Designing a nanobody against a FeoA domain protein

The starting design is a 123-residue nanobody with no well-defined predicted position on its target, a FeoA domain protein from Veillonellaceae. All structures and outcomes here come from computer prediction, and none has been confirmed by experiment.

The target sequence, possibly one domain of the protein: MPLSMLQRGESGVVKSIHGKQKDIRHLADLGVVVGATVKAVNEIEGNIIIEVKGSRLAMNKIMANRIILDV

The starting nanobody: QVQLQESGGGLVQPGGSLRLSCAASGFTVSRYFMGWVRQAPGEGREWVSAINGSGDEIYYADSVKGRFTIARDNVKNTLYLLMDSLKSDDTAVYYCARRHGRRGGNARARFYWGQGTQVTVSS

Co-folded model of the target and the binder:
């Protein structure tokens, strides 16, 4: 299931991340890697706010669609 | 109790079309996040399409965008996947999925799954 489709308060474990290698490295620097647990916190102006490793970050729906959760 | 029954799979030539159906019972399809997941031999599961309860947010994987269409019939309580321009890479078992709740809590996302329908694209 794509991360963009988590409901507020739901969590999932990252199974795979697709897209440009540059973007994958950027997500990894922020803690978004295969095996990480991510939680949907809120949505603001079309961006999804997630929590990973105790920190919150925002991403657009295009990037969130490329992060696939294991469900 | 929630039940999902997929049908409409089969053997088709490359470039062909199929319509998969997921007959739902125990709930109303228009109230839940639902989608289609496929699994090819030796591979993990891939979400190919999804639709939220209100129907105003739809997801397609890049690998199927422009070729597959998710749809539903609220009268028949059925979710569909219309597949056009099929390729050998589309060969897989296709599962219908429904999120456990209409709104997630502080719990991991969980899904009900059907038994799957086989789609084989071969010349």
């Amino acid at each position: 299931m794509p991360l963009s489709m988590l409901q507020r308060g739901e969590s999932g474990v990252v199974k795979s991340i697709h897209g440009k290698q540059k973007d994958i490295r950027h997500l990894a620097d922020l803690g978004v890697v295969v095996g990480a647990t991510v939680k949907a916190v809120n949505e603001i102006e079309g961006n999804i706010i997630i929590e990973v490793k105790g920190s919150r970050l925002a991403m657009n729906k295009i990037m969130a669609n490329r992060i696939i959760l294991d469900v | 109790q929630v039940q999902l029954q997929e049908s409409g799979g089969g053997l088709v030539q490359p470039g062909g079309s199929l319509r998969l159906s997921c007959a739902a019972s125990g709930f109303t399809v228009s109230r839940y996040f639902m989608g289609w997941v496929r699994q090819a031999p030796g591979e993990g599961r891939e979400w190919v399409s999804a639709i939220n309860g209100s129907g105003d947010e739809i997801y397609y994987a890049d690998s199927v965008k422009g070729r597959f269409t998710i749809a539903r019939d609220n009268v028949k309580n059925t979710l569909y996947l219309l597949m056009d321009s099929l390729k050998s890479d589309d060969t897989a078992v296709y599962y219908c999925a429904r999120r456990h709740g209409r709104r997630g809590g502080n719990a991991r996302a969980r899904f009900y799954w059907g038994q799957g329908t086989q789609v084989t694209v071969s010349s």

Residues are numbered sequentially along each chain, not by an antibody scheme. Each trial mutates the current lead, meaning the best design so far, which is initially the starting nanobody.

Trial 1. What happens with F33L in CDR1, Y59V in CDR2, and G104M and F111I in CDR3? Result: Predicted binding is reduced, and the starting design stays. Three aromatic rings give way to smaller aliphatic groups, and a glycine gains a side chain. Neither design has a reliable placement, so contacts cannot explain the loss.

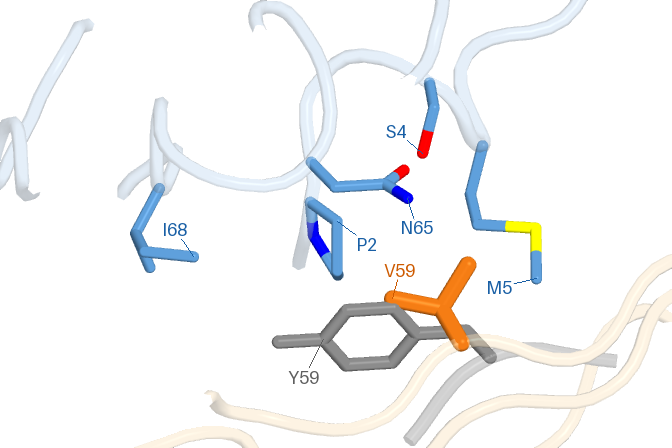
Y59V with target Pro2, Ser4, Met5, Asn65 and Ile68; the old side chain is gray, the new one orange and the target residues blue. Each close-up shows one of several predicted models, with close polar atoms joined by dashes; the text goes by what most predictions agree on, which may be fewer bonds.

Trial 2. How does CDR3 respond to R99K, G101N, R102K and R103I? Result: Predicted binding is essentially unchanged, and the mutations are not kept. The two lysines preserve positive charge while the isoleucine removes it, and the nanobody's position remains uncertain.

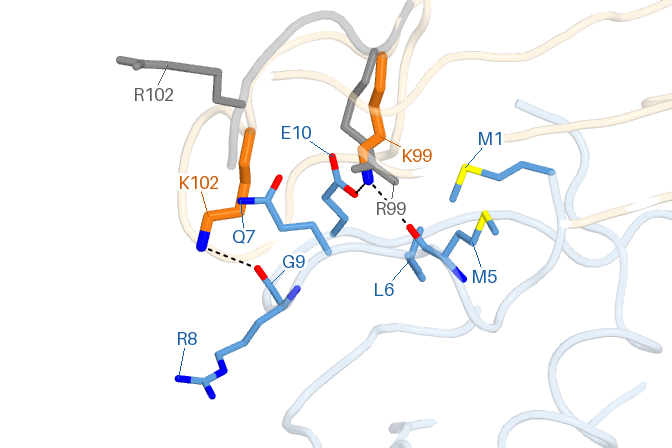
R99K and R102K with target Met1 and the stretch from Met5 to Glu10.

Trial 3. What follows from Y59I, R99S, R103S and F111E? Result: The calculation disfavors the set, which is dropped. CDR2 loses a ring, and CDR3 loses two positive charges and trades a ring for an acid. Without a dependable pose, the cause stays open.

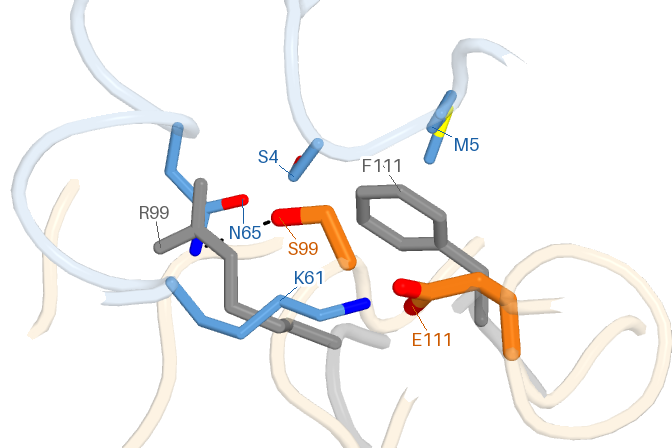
R99S and F111E with target Ser4, Met5, Lys61 and Asn65, the old binder overlaid on the new pose.

Trial 4. What does F111Y do alone? Result: It is predicted to impair binding, so the nanobody keeps Phe111. The only addition is a hydroxyl on the ring. Extra polarity may be unwelcome here, though there are no trustworthy contacts to support that inference.

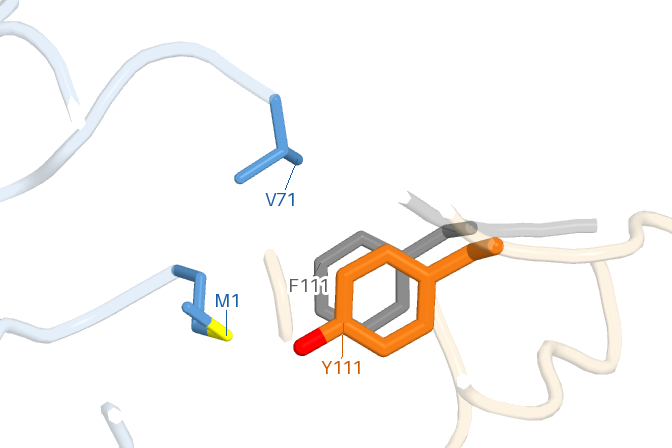
F111Y with target Met1 and Val71.

Trial 5. How does G101S in CDR3 fare? Result: Predicted binding stays about the same, and the starting design remains the current lead. Where the glycine had no reliable placement, the serine grazes target Gln7, apparently too lightly to matter.

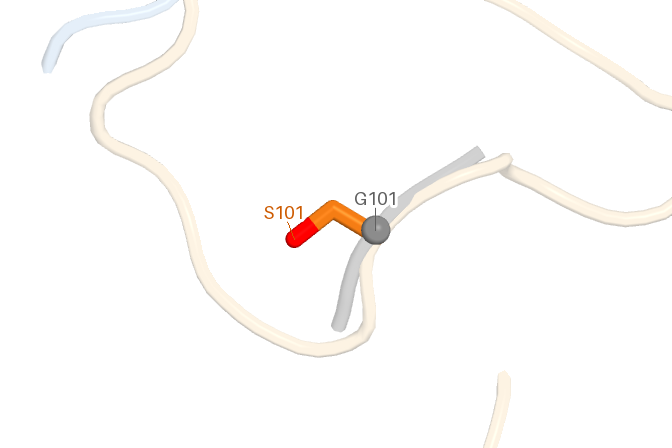
G101S, with no target residue near enough to draw.

Trial 6. What is the effect of F33N, Y59G, R102S and R108D? Result: The combination is computed to be unfavorable and is discarded. It removes two aromatic side chains and makes CDR3 less positive, but the pose is unresolved before and after, leaving no contact to blame.

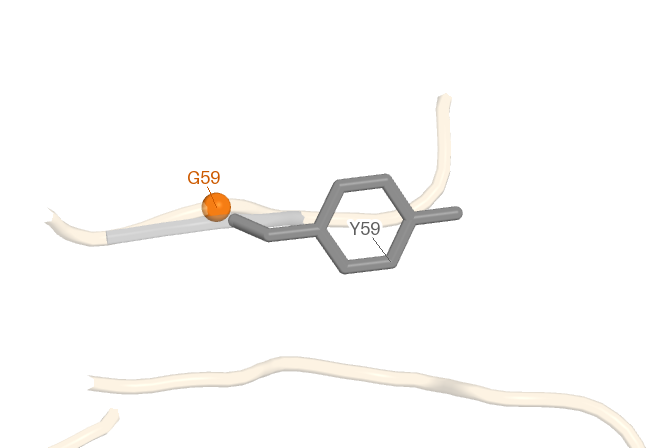
Y59G, the old binder overlaid on the new pose, with no target residue near enough to draw.

Trial 7. What comes of pairing F33L with R108P? Result: Predicted binding is improved, and this becomes the current lead. The nanobody now takes a defined position, with its Leu33 against target Met5 and its Pro108 brushing target Ser11. Leucine suits methionine's nonpolar side chain, and proline may stiffen CDR3. Neither earns the credit alone, and F33L was also part of the disfavored set in trial 1.

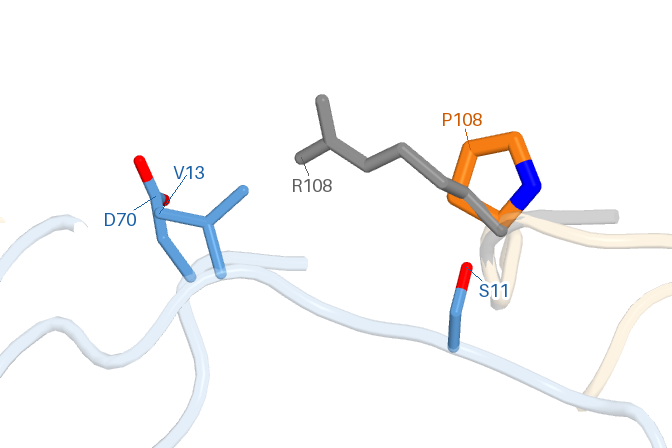
R108P with target Ser11, Val13 and Asp70.

Trial 8. How do N52S, A107G, P108R and F111I compare with the current lead? Result: They are disfavored by the calculation and set aside. In the lead, binder Phe111 rests against target Met1 and Val71, while the other three residues make only glancing contact. The variant has no settled pose. Losing the ring's nonpolar surface may contribute, but that mutation is not isolated.

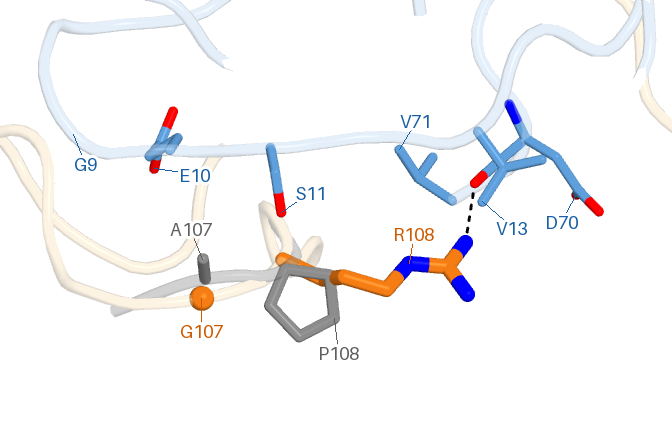
A107G and P108R with target Gly9, Glu10, Ser11 and Asp70.

Trial 9. What about L33F with E57W in CDR2? Result: The pair is predicted to impair binding and is not adopted. Binder Glu57 forms a salt bridge with target Lys61, although it also lies near the like-charged target Glu43. Tryptophan cannot make that bridge, and phenylalanine may fit target Met5 less well than leucine. Either could explain why the placement becomes uncertain.

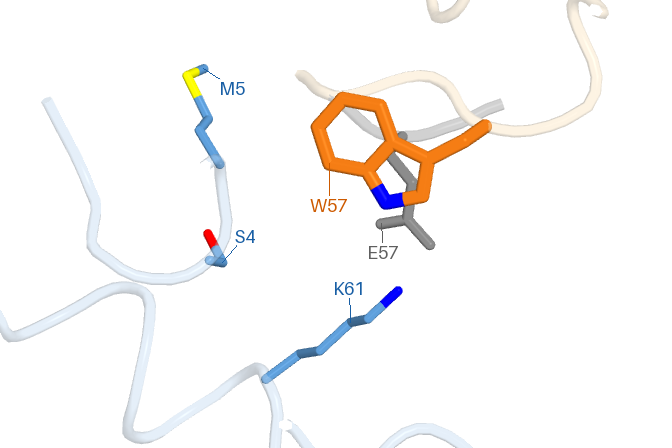
E57W with target Ser4, Met5 and Lys61.

Trial 10. What do R99Y and N106K do together? Result: Predicted binding is sharply reduced, and the lead stands. Binder Arg99 donates a hydrogen bond to the backbone of target Met5, lies against Gln7 and Glu10, and forms a salt bridge with Glu10. Binder Asn106 only skims target Gly9. The variant lacks a clear pose, and losing the arginine seems the likelier cause.

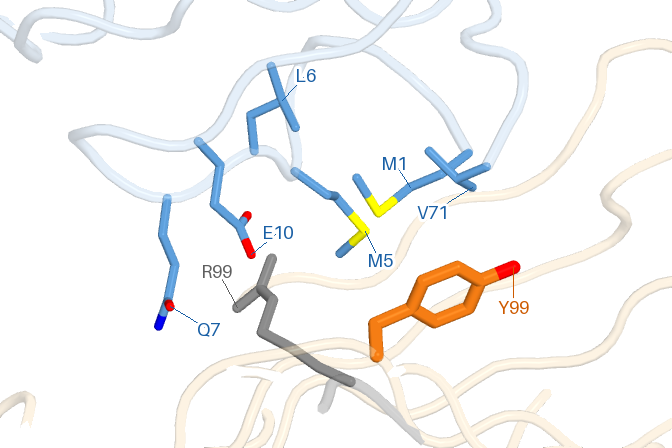
R99Y overlaid on the earlier pose, with target Met5, Leu6, Gln7 and Glu10.

Trial 11. How do R99Q and G104R fare? Result: The calculation disfavors them, and neither is kept. Glutamine can form hydrogen bonds but has no charge to pair with target Glu10. Binder Gly104, whose backbone bonds to target Gln7, also gains a long side chain. The pose becomes unreliable, suggesting that an arginine at 104 does not substitute for one at 99.

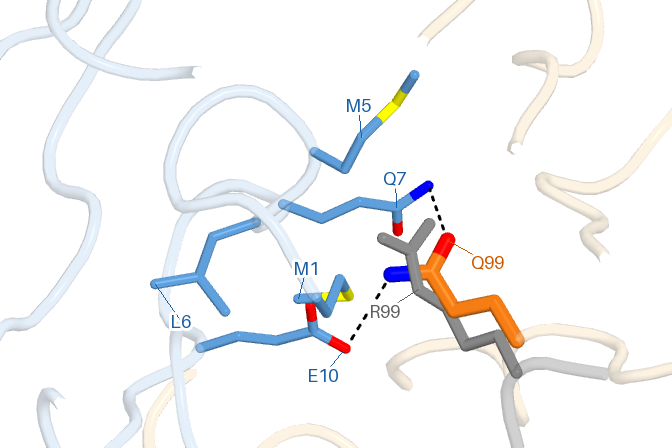
R99Q with target Met5, Leu6, Gln7 and Glu10.

Trial 12. What happens with L33Y, E57D, A107S and P108R? Result: The set is computed to be unfavorable, leaving the lead in place. Tyrosine puts a larger, more polar group where leucine met target Met5, and aspartate shortens the reach toward target Lys61. The other two mutations alter light contacts around target Ser11. With no firm placement for the variant, these explanations remain tentative.

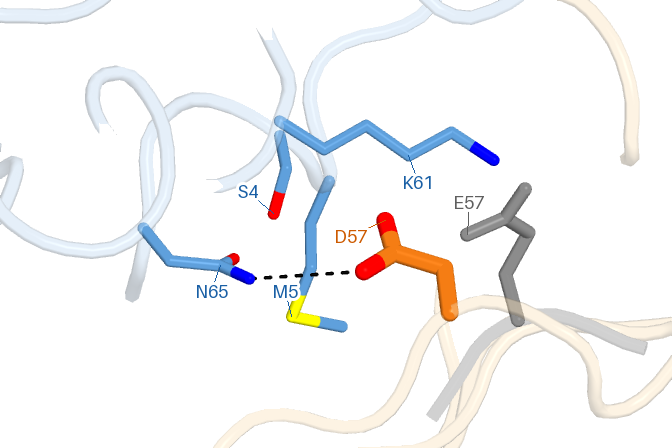
E57D with target Ser4, Met5, Lys61 and Asn65.

Trial 13. What is the effect of A50S in CDR2 with R103N? Result: Predicted binding is reduced, and both are dropped. Binder Ala50 sits against target Met5, and binder Arg103 just reaches target Gln7, whereas the variant cannot be placed with confidence. A hydroxyl beside the methionine or the loss of positive charge could be responsible.

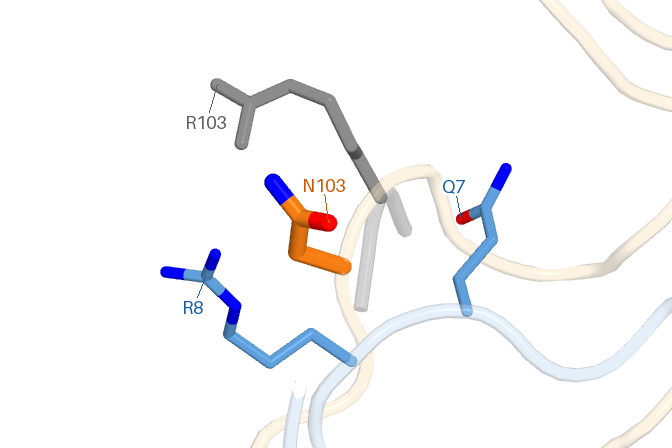
R103N with target Gln7 and Arg8.

Trial 14. What does R99M do by itself? Result: It is strongly disfavored by the calculation, so binder Arg99 stays. Methionine is long and flexible but supplies neither the salt bridge to target Glu10 nor the hydrogen bond to the Met5 backbone, and the defined pose is lost. Together with the tyrosine and glutamine variants, this suggests that the lead relies on arginine's charged tip.

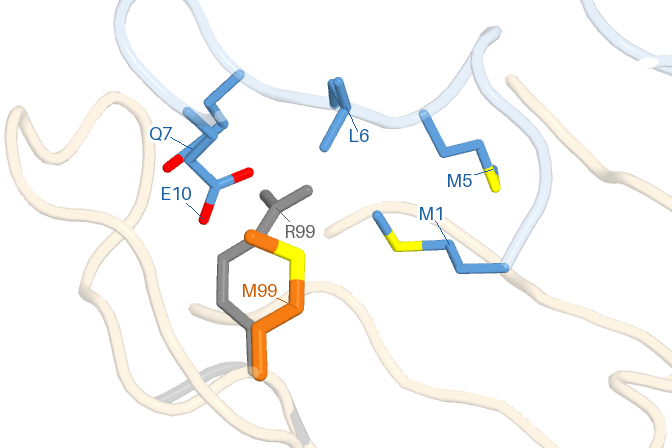
R99M overlaid on the earlier pose, with target Met5, Leu6, Gln7 and Glu10.

Trial 15. What follows from G53A, R102L, A107G and P108R? Result: Predicted binding is about unchanged, and the current lead is retained. Light contacts become hydrogen bonds: binder Gly107 and Arg108 bond through their backbones to target Ser11, and Arg108 also reaches the backbone of target Asp70. Binder Gly105 gains a backbone pairing with target Glu10. Binder position 53 still has no steady contact, and 102 still grazes target Gln7. The contacts do not explain why the added bonds bring no gain.

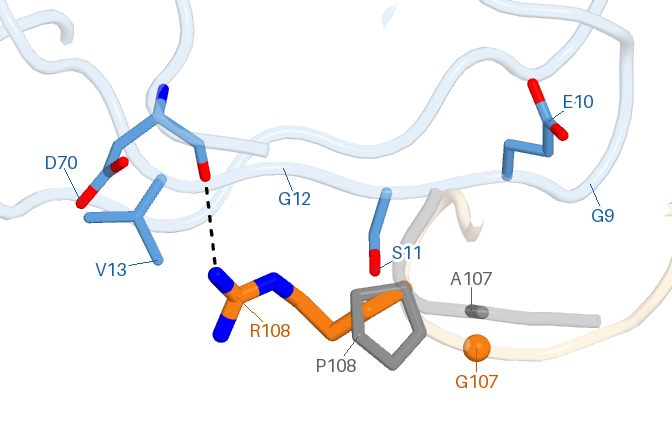
A107G and P108R with target Gly9 through Val13 and Asp70.

Trial 16. How does CDR3 respond to R102L, G105P, A107G and A109Y? Result: The set is favored by the calculation and becomes the current lead. Binder Tyr109 keeps alanine's contact with target Glu10 and backbone pairing with Ser11, then adds packing against Met1, Leu6, Gly12 and Leu69 and a hydrogen bond to the Asp70 backbone. Binder Gly107 pairs with the backbone of target Gly9 and Ser11, binder Pro105 pairs and packs with target Glu10, and the backbone of binder Leu102 bonds to target Gln7. Target Val71 now meets framework Val37 and Arg45 instead of binder Phe111. Binder Ala50 leaves target Met5, and binder Glu57 is no longer near target Glu43. The tyrosine filling a largely nonpolar patch is a plausible cause, though it is not tested alone.

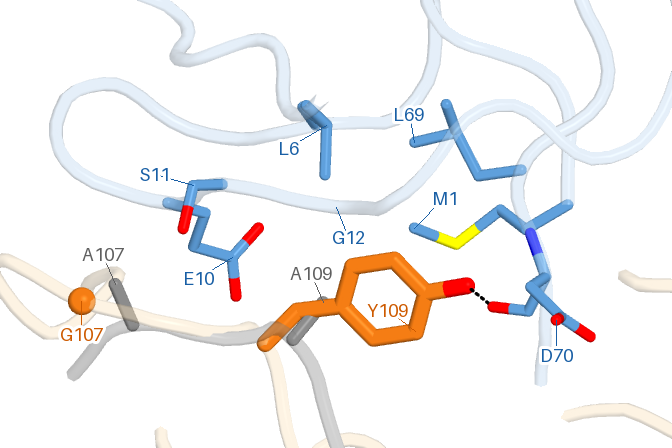
A109Y and A107G with target Met1, Leu6, Glu10, Ser11, Leu69 and Asp70.

Trial 17. What comes of L33W, I58T, R103K and G104K? Result: They are predicted to impair binding severely and are discarded. Binder Leu33 nestles against target Met1 and Met5, where tryptophan may be too bulky. Lysine at 104 could disturb the backbone bond to target Gln7, while binder Ile58 and Arg103 have only faint contacts to lose. The variant has no dependable pose, and the effects cannot be separated.

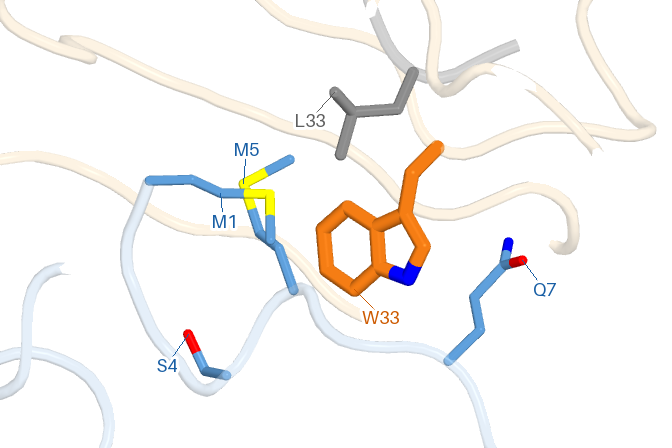
L33W with target Met1, Ser4, Met5 and Gln7.

Trial 18. What does P105Y do alone? Result: Predicted binding is greatly improved, and the variant becomes the current lead. Proline's packing and backbone bond with target Glu10 give way to light touches on Arg8, Gly9 and Glu10. Backbone bonds from binder Arg45 to target Lys15, and from binder Leu102 and Gly104 to target Gln7, also disappear. The gain belongs to this mutation, but the contacts do not account for it.

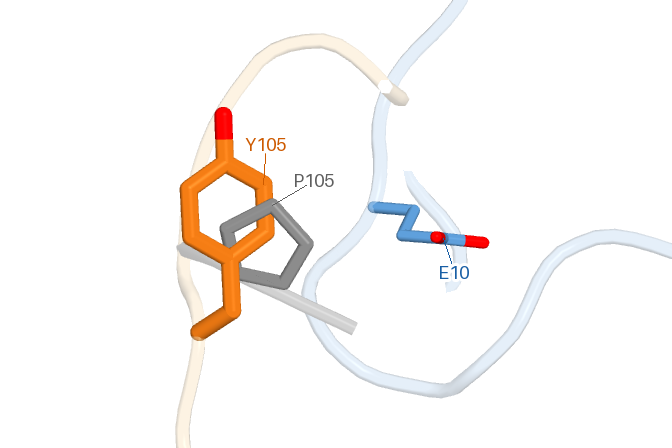
P105Y with target Glu10.

The best design overall comes from trial 18 and carries F33L, R102L, G105Y, A107G, R108P and A109Y relative to the start. Its predicted binding is far better than the starting nanobody's, and its interface is modelled with moderate confidence.

The final sequence: QVQLQESGGGLVQPGGSLRLSCAASGFTVSRYLMGWVRQAPGEGREWVSAINGSGDEIYYADSVKGRFTIARDNVKNTLYLLMDSLKSDDTAVYYCARRHGLRGYNGPYRFYWGQGTQVTVSS

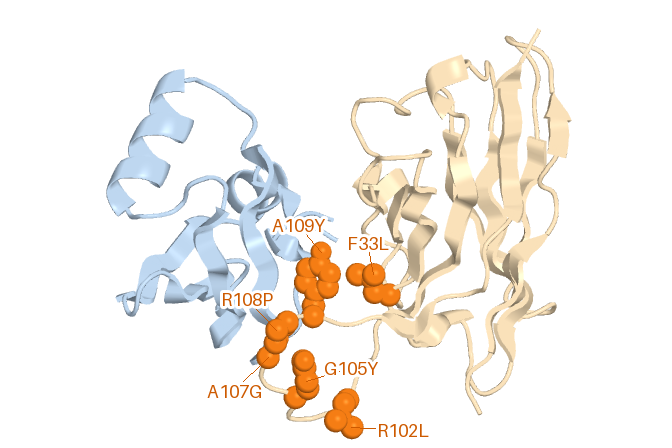
The whole final complex, with the target pale blue, the binder pale orange and the side chains that differ from the start as orange spheres.

Against this target, the predictions favor arginine at binder position 99, where it pairs with target Glu10 and bonds to the Met5 backbone. They favor a CDR3 that lies backbone to backbone along target Gly9 to Ser11, with glycine at 107 and a tyrosine at 109 that reaches target Met1, Leu6 and Leu69. Tyrosine is strongly preferred to proline at binder position 105, for reasons that remain unclear.

The favored design also covers the target's two ends with nonpolar surface. Binder Leu33, Trp47, Tyr59 and Phe111 surround target Met1, with Leu33 and Tyr59 also meeting Met5, while framework Val37, Arg45, Trp47 and Trp113 enclose target Val71. Binder Glu57 and Asn106 provide polar links to target Lys61 and Lys39, respectively. The clearest thing to avoid is an uncharged replacement for binder Arg99. Aromatic residues at binder position 33, replacements for Glu57 and loss of Phe111 also look unfavorable, although that evidence comes mostly from combined mutations.